Tuning a nanobody against a DUF5915 domain-containing protein

The target, a DUF5915 domain-containing protein from Actinomycetes (possibly one domain of it): MPHPFDVVRVVQNARREAGLDVSDRIALTIAVPEGISATIETHNAYIAHETLAKSIAVKDSLGDGYTGTVGDGHEIRVSVTKVD

The starting nanobody (VHH): QVQLQESGGGLVQAGGSLRLSCAASGRTVSNYNMGWFRQAPGKEREFVAAIDSSGSTTKYVDSVKGRFTISRDNSKNTVYLEMNSLKPEDTAVYYCGAFLGFSSYLGDEKAYAYWGQGTQVTVSS

Folding the sequences together gives this model.
């Protein structure tokens, strides 16, 4: 199971790729295999805090977004959207 | 994916009571913040009540304070809205929503990631 720290790193890279300021708050969507969604749900407060996410949506798939790897090479896809 | 299904709506006379249920399936919602919103014909959907994952923080729109109570039963993966002293102005389709995130966003419709199909509540005068 991937560590929530790995998820934070992927999201931080996605923020940088999207050109966001370090203090921008986001709406975060994460597409993951079913086995990984439990990690995100359990650790949602930590992930939200470390990535400045107002909210986190967990999906089975995303059509577009930033792809990163967590754990033992599992791919996840994230979409970050700047919010007020 | 979290799937939400509302039930318990119907026709009730002014001053009456209804209890809405929002049953979750697909995944447990014990880590989710849960909320109720409503939409009257010709109006934007508005916040009604919400409860955080632990059940310790609740939020209500002013017009329902003292009349509506939100609660959750994690053993049944279900959230409830007890509506008392109903008024014709409460007539609307009621939607259940869920999100992961900070409880400071309990009343923010845009934070909610999952939605039910809605249940009609009609309060006759």
């Amino acid at each position: 199971m991937p560590h929530p720290f790995d998820v934070v790193r992927v999201v931080q890279n996605a923020r940088r790729e999207a050109g966001l300021d370090v203090s921008d708050r986001i709406a975060l969507t994460i597409a993951v295999p079913e086995g990984i969604s439990a990690t995100i749900e359990t650790h949602n407060a930590y992930i939200a805090h470390e990535t400045l996410a107002k909210s986190i949506a967990v999906k089975d798939s995303l059509g577009d977004g930033y792809t990163g790897t967590v754990g033992d090479g599992h791919e996840i896809r994230v979409s970050v959207t700047k919010v007020d | 994916q979290v799937q939400l299904q509302e039930s318990g709506g119907g026709l009730v006379q002014a001053g009456g009571s209804l209890r809405l249920s929002c049953a979750a399936s697909g995944r447990t919602v014990s880590n989710y913040n849960m909320g109720w919103f409503r939409q009257a014909p010709g109006k934007e959907r508005e916040f009604v009540a919400a409860i955080d994952s632990s059940g310790s923080t609740t939020k209500y729109v002013d017009s329902v304070k003292g009349r509506f109570t939100i609660s959750r039963d994690n053993s049944k993966n279900t959230v409830y809205l007890e509506m008392n002293s109903l008024k014709p102005e409460d007539t609307a389709v009621y939607y259940c929503g869920a999100f992961l995130g900070f409880s400071s966003y309990l009343g923010d419709e845009k934070a909610y990631a999952y939605w039910g199909q809605g249940t009609q509540v009609t309060v006759s005068s």

The site ran from a helical surface of the target, bearing Glu41, Asn44, Ala48 and His49, through a loop at Leu52, Ala53 and Lys54, into a strand at Ser55 and Ile56. Numbering is sequential along each chain, with no antibody scheme. Nothing was measured experimentally; all structures and binding effects are computational predictions. Each step mutated the baseline, meaning the best nanobody up to that point.

The first step was Tyr32Leu+Leu100Phe. In CDR1, Tyr32 lay against target Glu41 and hydrogen-bonded to it. In CDR3, Leu100 touched target Glu41, Asn44 and Ile56, with a backbone hydrogen bond to Ile56. Predicted binding was greatly reduced. The variant could not be placed reliably on the target, and this step alone could not apportion the blame.

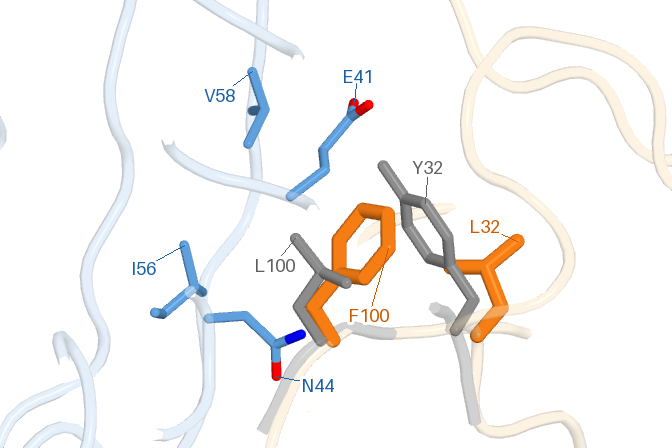
Tyr32Leu+Leu100Phe near target Glu41, Asn44 and Ile56, with old side chains gray, new ones orange and target residues blue. The close-ups each come from a single predicted structure, whose polar contacts are dashed; the description keeps to bonds found in a majority of the models.

Leu100Gly removed the side chain resting on target Glu41, Asn44 and Ile56. Predicted affinity was far lower, and no dependable complex emerged. Glycine can still make backbone hydrogen bonds, so the likely losses were the leucine's packing and its restraint on the loop.

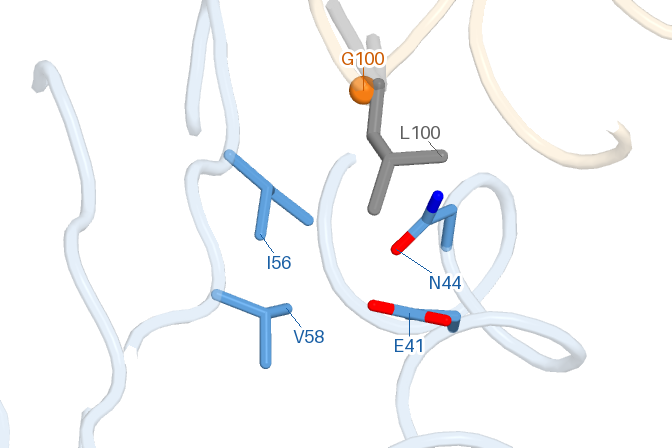
Leu100Gly beside target Glu41, Asn44 and Ile56.

Tyr32Arg put a positive charge in place of the ring bonded to target Glu41. It was predicted to be very damaging, and the binding geometry became uncertain. Arginine can pair with glutamate, but charge apparently could not replace a rigid ring holding a hydroxyl in position.

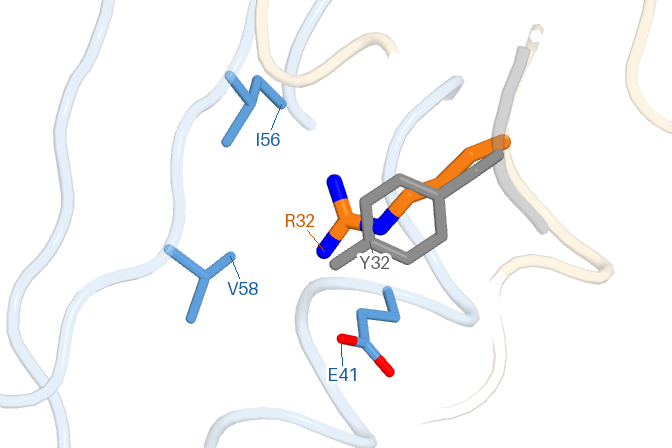
Tyr32Arg, overlaid on the baseline pose, near target Glu41, Ile56 and Val58.

Asp108Lys reversed the charge of a CDR3 residue that formed a salt bridge with target Lys54. The variant was predicted to bind much more weakly and had no convincing pose. The simplest reading is that an attraction became a repulsion between two lysines.

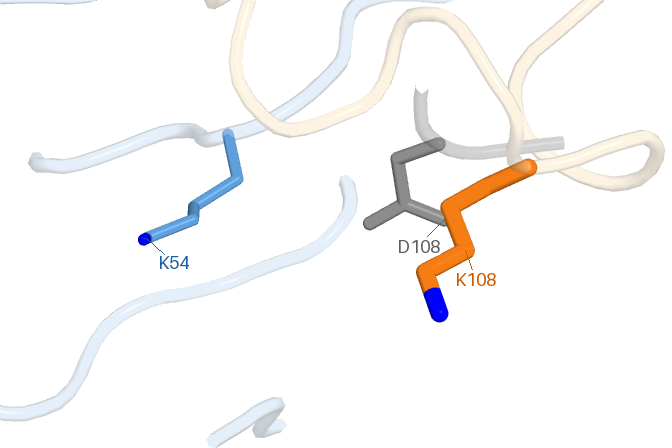
Asp108Lys beside target Lys54.

Phe99Ile+Gly101Leu changed both neighbours of Leu100. Each only grazed target Lys54 and Ser55, and Gly101 also brushed target Asn44. Predicted binding was much worse, with no trustworthy structure to inspect. Such residues can shape a loop, so losing the ring or crowding the glycine position may have distorted CDR3.

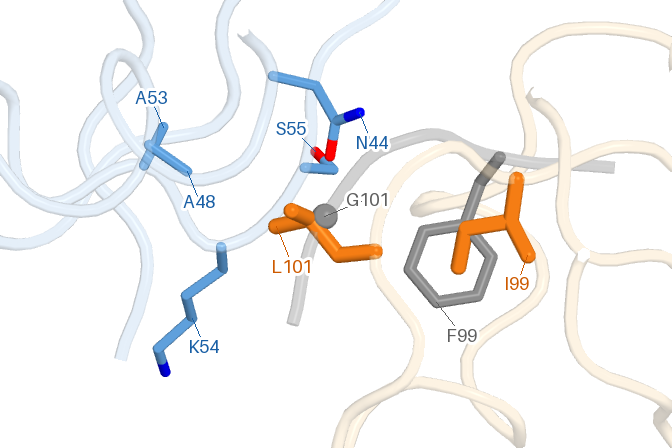
Phe99Ile+Gly101Leu near target Asn44, Lys54 and Ser55.

Tyr105Trp enlarged a CDR3 ring that leaned on target Lys54. Predicted affinity was lower. The model left the indole's contacts uncertain, though extra bulk may be hard to fit beside that lysine.

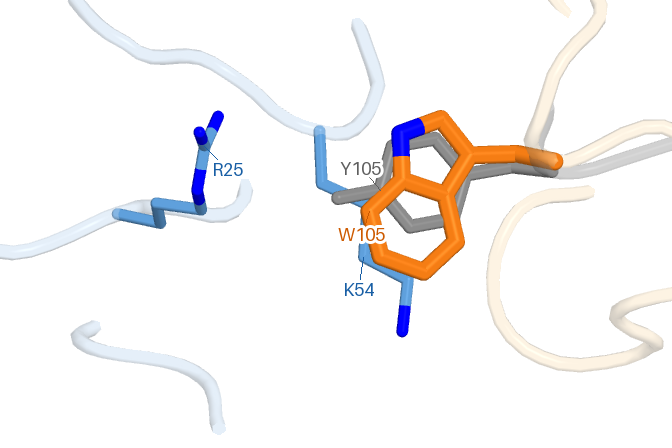
Tyr105Trp with target Arg25 and Lys54.

Phe102Trp enlarged another CDR3 ring, this one lying on target Ala48 and His49. The variant was predicted to bind worse, so the starting design remained the baseline. Tryptophan kept both contacts and also reached target Arg25. Touching more of the target was no benefit here, perhaps because the larger ring kept the loop from settling.

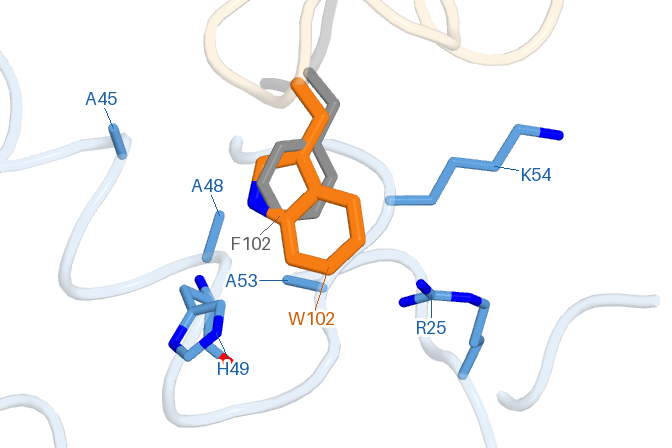
Phe102Trp near target Arg25, Ala48 and His49.

Phe102Leu offered the same target patch, Ala48 and His49, a smaller, branched hydrophobic side chain. Predicted binding was improved, and this became the baseline. Leucine retained both contacts, while the backbone of binder Gly101 gained a hydrogen bond to target Asn44. Trimming the ring probably let the loop sit closer to the helix.

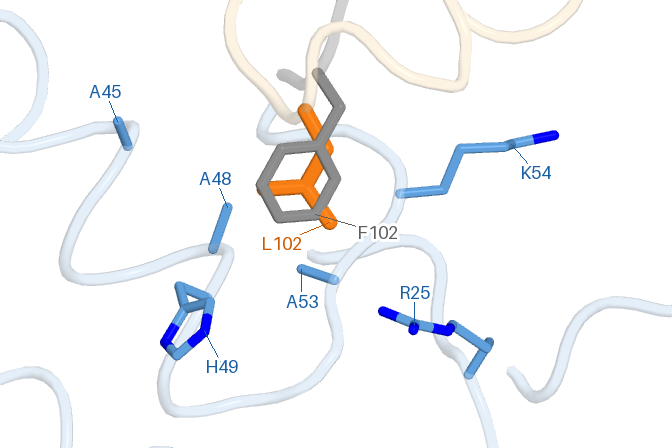
Phe102Leu near target Ala48, His49 and Ala53.

Tyr105Arg replaced the ring against target Lys54 with a long cationic side chain. It was predicted to be highly damaging, and the nanobody lacked a well-defined placement. Repulsion from target Lys54, and possibly Arg25, is a plausible cause.

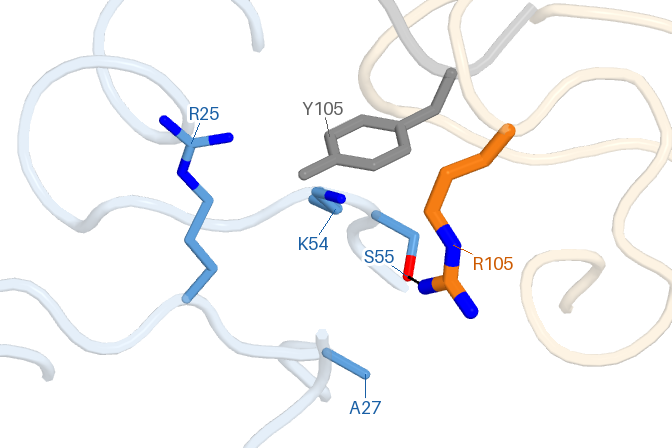
Tyr105Arg with target Arg25, Lys54 and Ser55.

Leu100Phe was then tried alone. In this baseline the leucine touched target Glu41 and Asn44 and kept its backbone bond to Ile56. Predicted affinity was much lower, without a reliable pose. A rigid ring may be too large to fit while the two backbones stay paired.

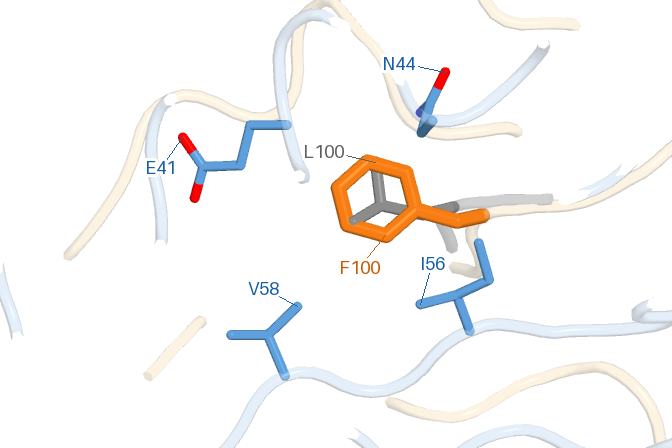
Leu100Phe beside target Glu41, Asn44 and Ile56.

Leu100Trp put a still larger side chain between target Glu41, Asn44 and Ile56. The variant was predicted to bind far more weakly, and its contacts could not be assigned. Together with glycine and phenylalanine, this suggested a space suited to something of leucine's size and shape.

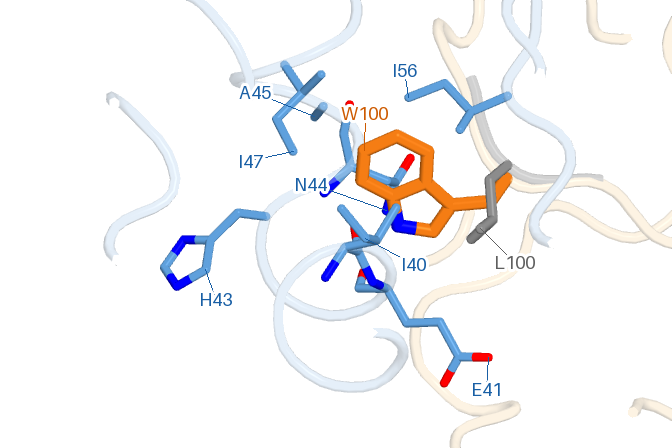
Leu100Trp, overlaid on the baseline pose, among target Glu41, Asn44 and Ile56.

Tyr114Ile altered the end of CDR3. The tyrosine had originally hydrogen-bonded to the backbone of target Val58, but by now only skimmed that residue. Predicted binding was essentially unchanged, and the mutation was not kept. Isoleucine made no lasting target contact, consistent with a position at the interface margin.

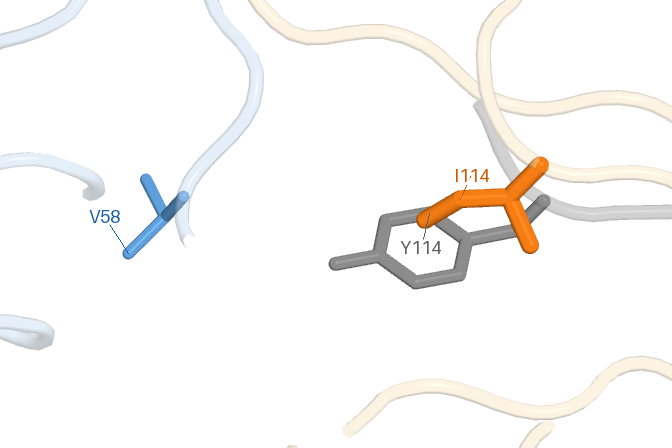
Tyr114Ile beside target Val58.

Phe99Tyr+Tyr114Phe added a hydroxyl to the ring that grazed target Lys54 and Ser55, and removed one from the ring near target Val58. The pair was predicted to be advantageous, and both were carried forward. Tyr99 only brushed target Lys54, and Phe114 had no persistent contact. The gains appeared at binder Leu102, which now touched target Leu52 and Ala53 and made a backbone hydrogen bond with Ala53. This suggested a repositioning of CDR3, although neither mutation can be credited alone.

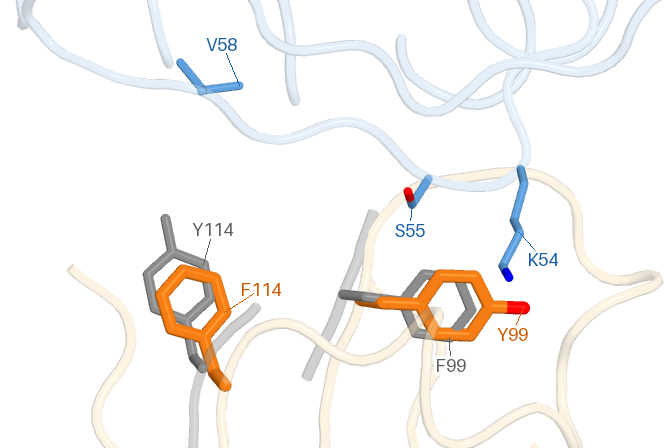
Phe99Tyr+Tyr114Phe with target Lys54, Ser55 and Val58.

Arg27Asn+Leu102Gly involved both loops. Arg27 in CDR1 formed a salt bridge with target Glu41. Leu102 lay against target Ala48, His49, Leu52 and Ala53, with backbone bonds to Ala53 and Lys54. Predicted binding was sharply reduced, leaving no credible complex. Losing the charge pair, the hydrophobic packing or both could account for it.

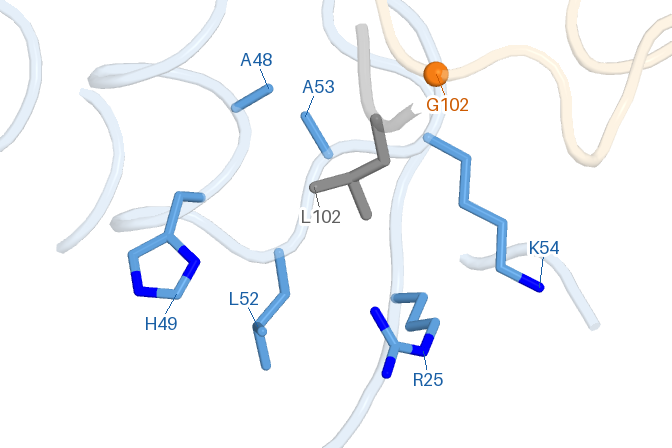
Leu102Gly near target Ala48, His49, Leu52 and Ala53.

Asn31Leu made a polar CDR1 residue hydrophobic. The asparagine touched target Glu41 and Thr42 and had a backbone hydrogen bond to Asn44. The variant was predicted to bind much worse. Leucine kept only the Glu41 contact. Binder Thr28 gained a hydrogen bond to that glutamate, but Arg27 stopped packing against it, and Leu102 lost its contact with target Leu52 and its backbone bond to Ala53. A change in CDR1 thus seemed to shift CDR3 as well.

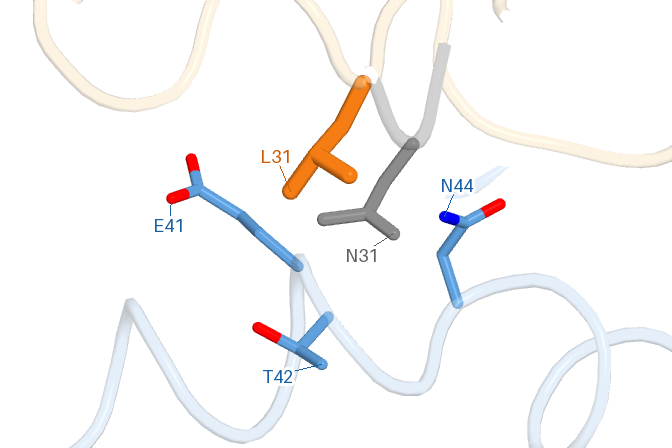
Asn31Leu beside target Glu41, Thr42 and Asn44.

Tyr105Gly removed the ring resting on target Lys54 altogether. Predicted affinity was higher, and the glycine joined the baseline. It hardly touched Lys54, and binder Ala111 also lost its packing there, so the contacts do not explain the gain. Given the tryptophan and arginine results, the loop may prefer room or backbone freedom at this position.

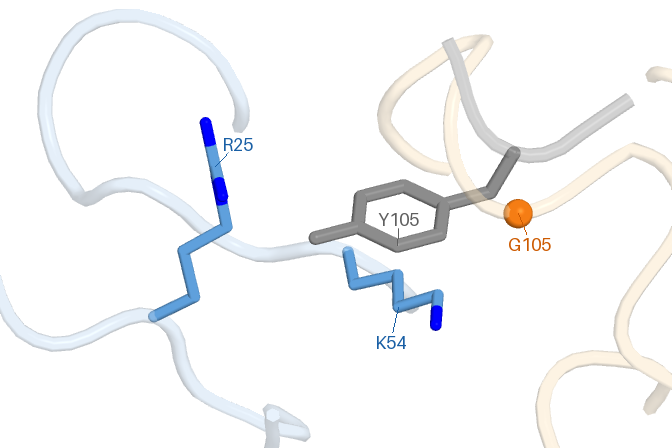
Tyr105Gly with target Arg25 and Lys54.

Tyr32Gln exchanged the ring bonded to target Glu41 for a flexible amide. It was predicted to be severely damaging, and no clear binding mode remained. Glutamine, like arginine, can donate hydrogen bonds, so tyrosine's shape and packing probably mattered along with its hydroxyl.

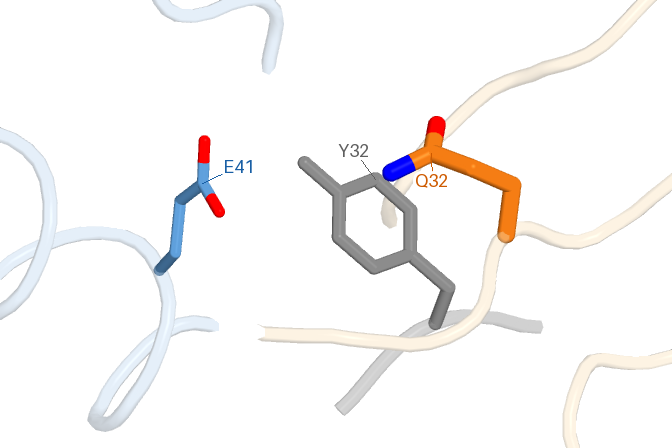
Tyr32Gln beside target Glu41.

Leu102Tyr placed a ring where leucine touched target Ala48, His49 and the loop from Leu52 to Lys54. Predicted binding was greatly reduced. Tyrosine held Ala48 and His49 but lost the loop contacts, backbone bonds included. Binder Asn31 also lost its bond to target Asn44, and Asp108 its packing on target Lys54. New contacts, including a salt bridge from Arg27 to target Glu34, did not compensate. As with phenylalanine and tryptophan, the ring probably held CDR3 off the target loop.

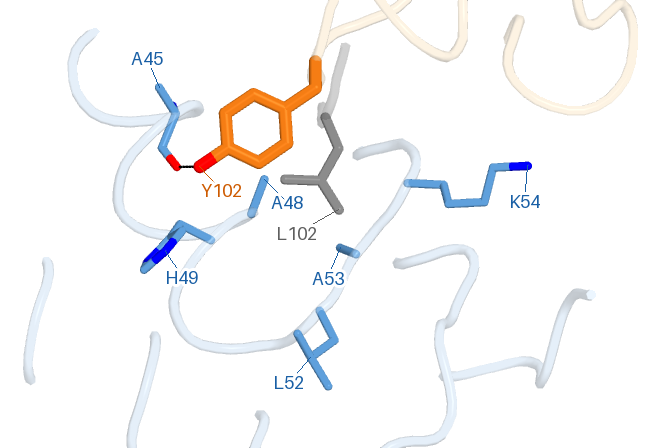
Leu102Tyr among target Ala48, His49, Leu52, Ala53 and Lys54.

Tyr99Arg replaced a ring that by now rested on target Ser55. The variant was predicted to bind far more weakly. Arginine hydrogen-bonded to the backbone of target Lys54, but binder Asp108 lost both its packing and its salt bridge with that lysine. The added positive charge likely disturbed a more valuable pairing than the one it made.

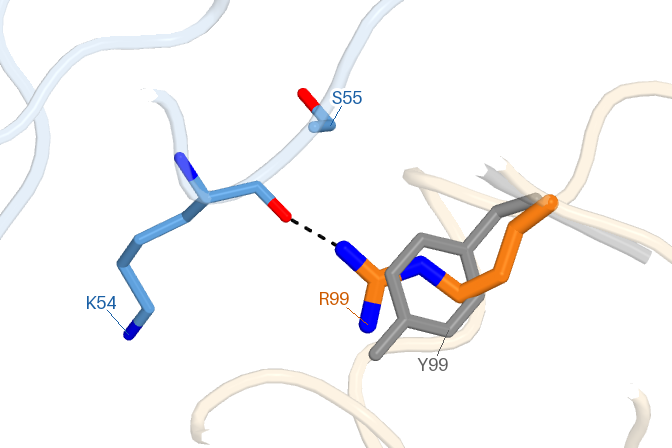
Tyr99Arg beside target Lys54 and Ser55.

The best design carried Phe99Tyr+Phe102Leu+Tyr105Gly+Tyr114Phe. It was predicted to bind much more tightly than the starting nanobody, and its interface was modelled with confidence.

Its sequence: QVQLQESGGGLVQAGGSLRLSCAASGRTVSNYNMGWFRQAPGKEREFVAAIDSSGSTTKYVDSVKGRFTISRDNSKNTVYLEMNSLKPEDTAVYYCGAYLGLSSGLGDEKAYAFWGQGTQVTVSS

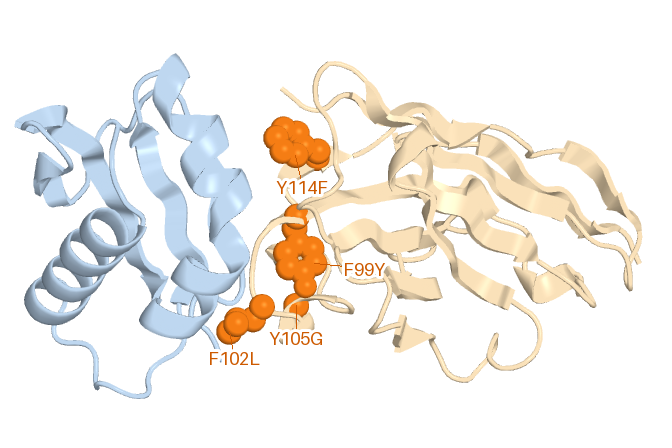
The whole final complex, with the target pale blue, the nanobody pale orange and the mutated side chains as orange spheres.

For this target, the predictions favored a binder that surrounds target Glu41 from CDR1, with a positive Arg27, a small polar Asn31 and an aromatic, hydrogen-bonding Tyr32. In CDR3 they favored medium-sized aliphatic side chains at Leu100 and Leu102, whose backbones paired with target Ile56, Ala53 and Lys54, and an acidic Asp108 facing target Lys54. Gly101 supplied a backbone bond to target Asn44, though like Arg27 it was never mutated alone. The best design had an aromatic residue at binder position 99 and glycine at 105, while 114 appeared tolerant.

The changes to avoid, on these predictions, were aromatic rings or glycine in place of either leucine, loss of the Tyr32 ring, leucine at 31, extra bulk at 105, and positive charge at 99, 105 or 108, all three of which lie near target Lys54.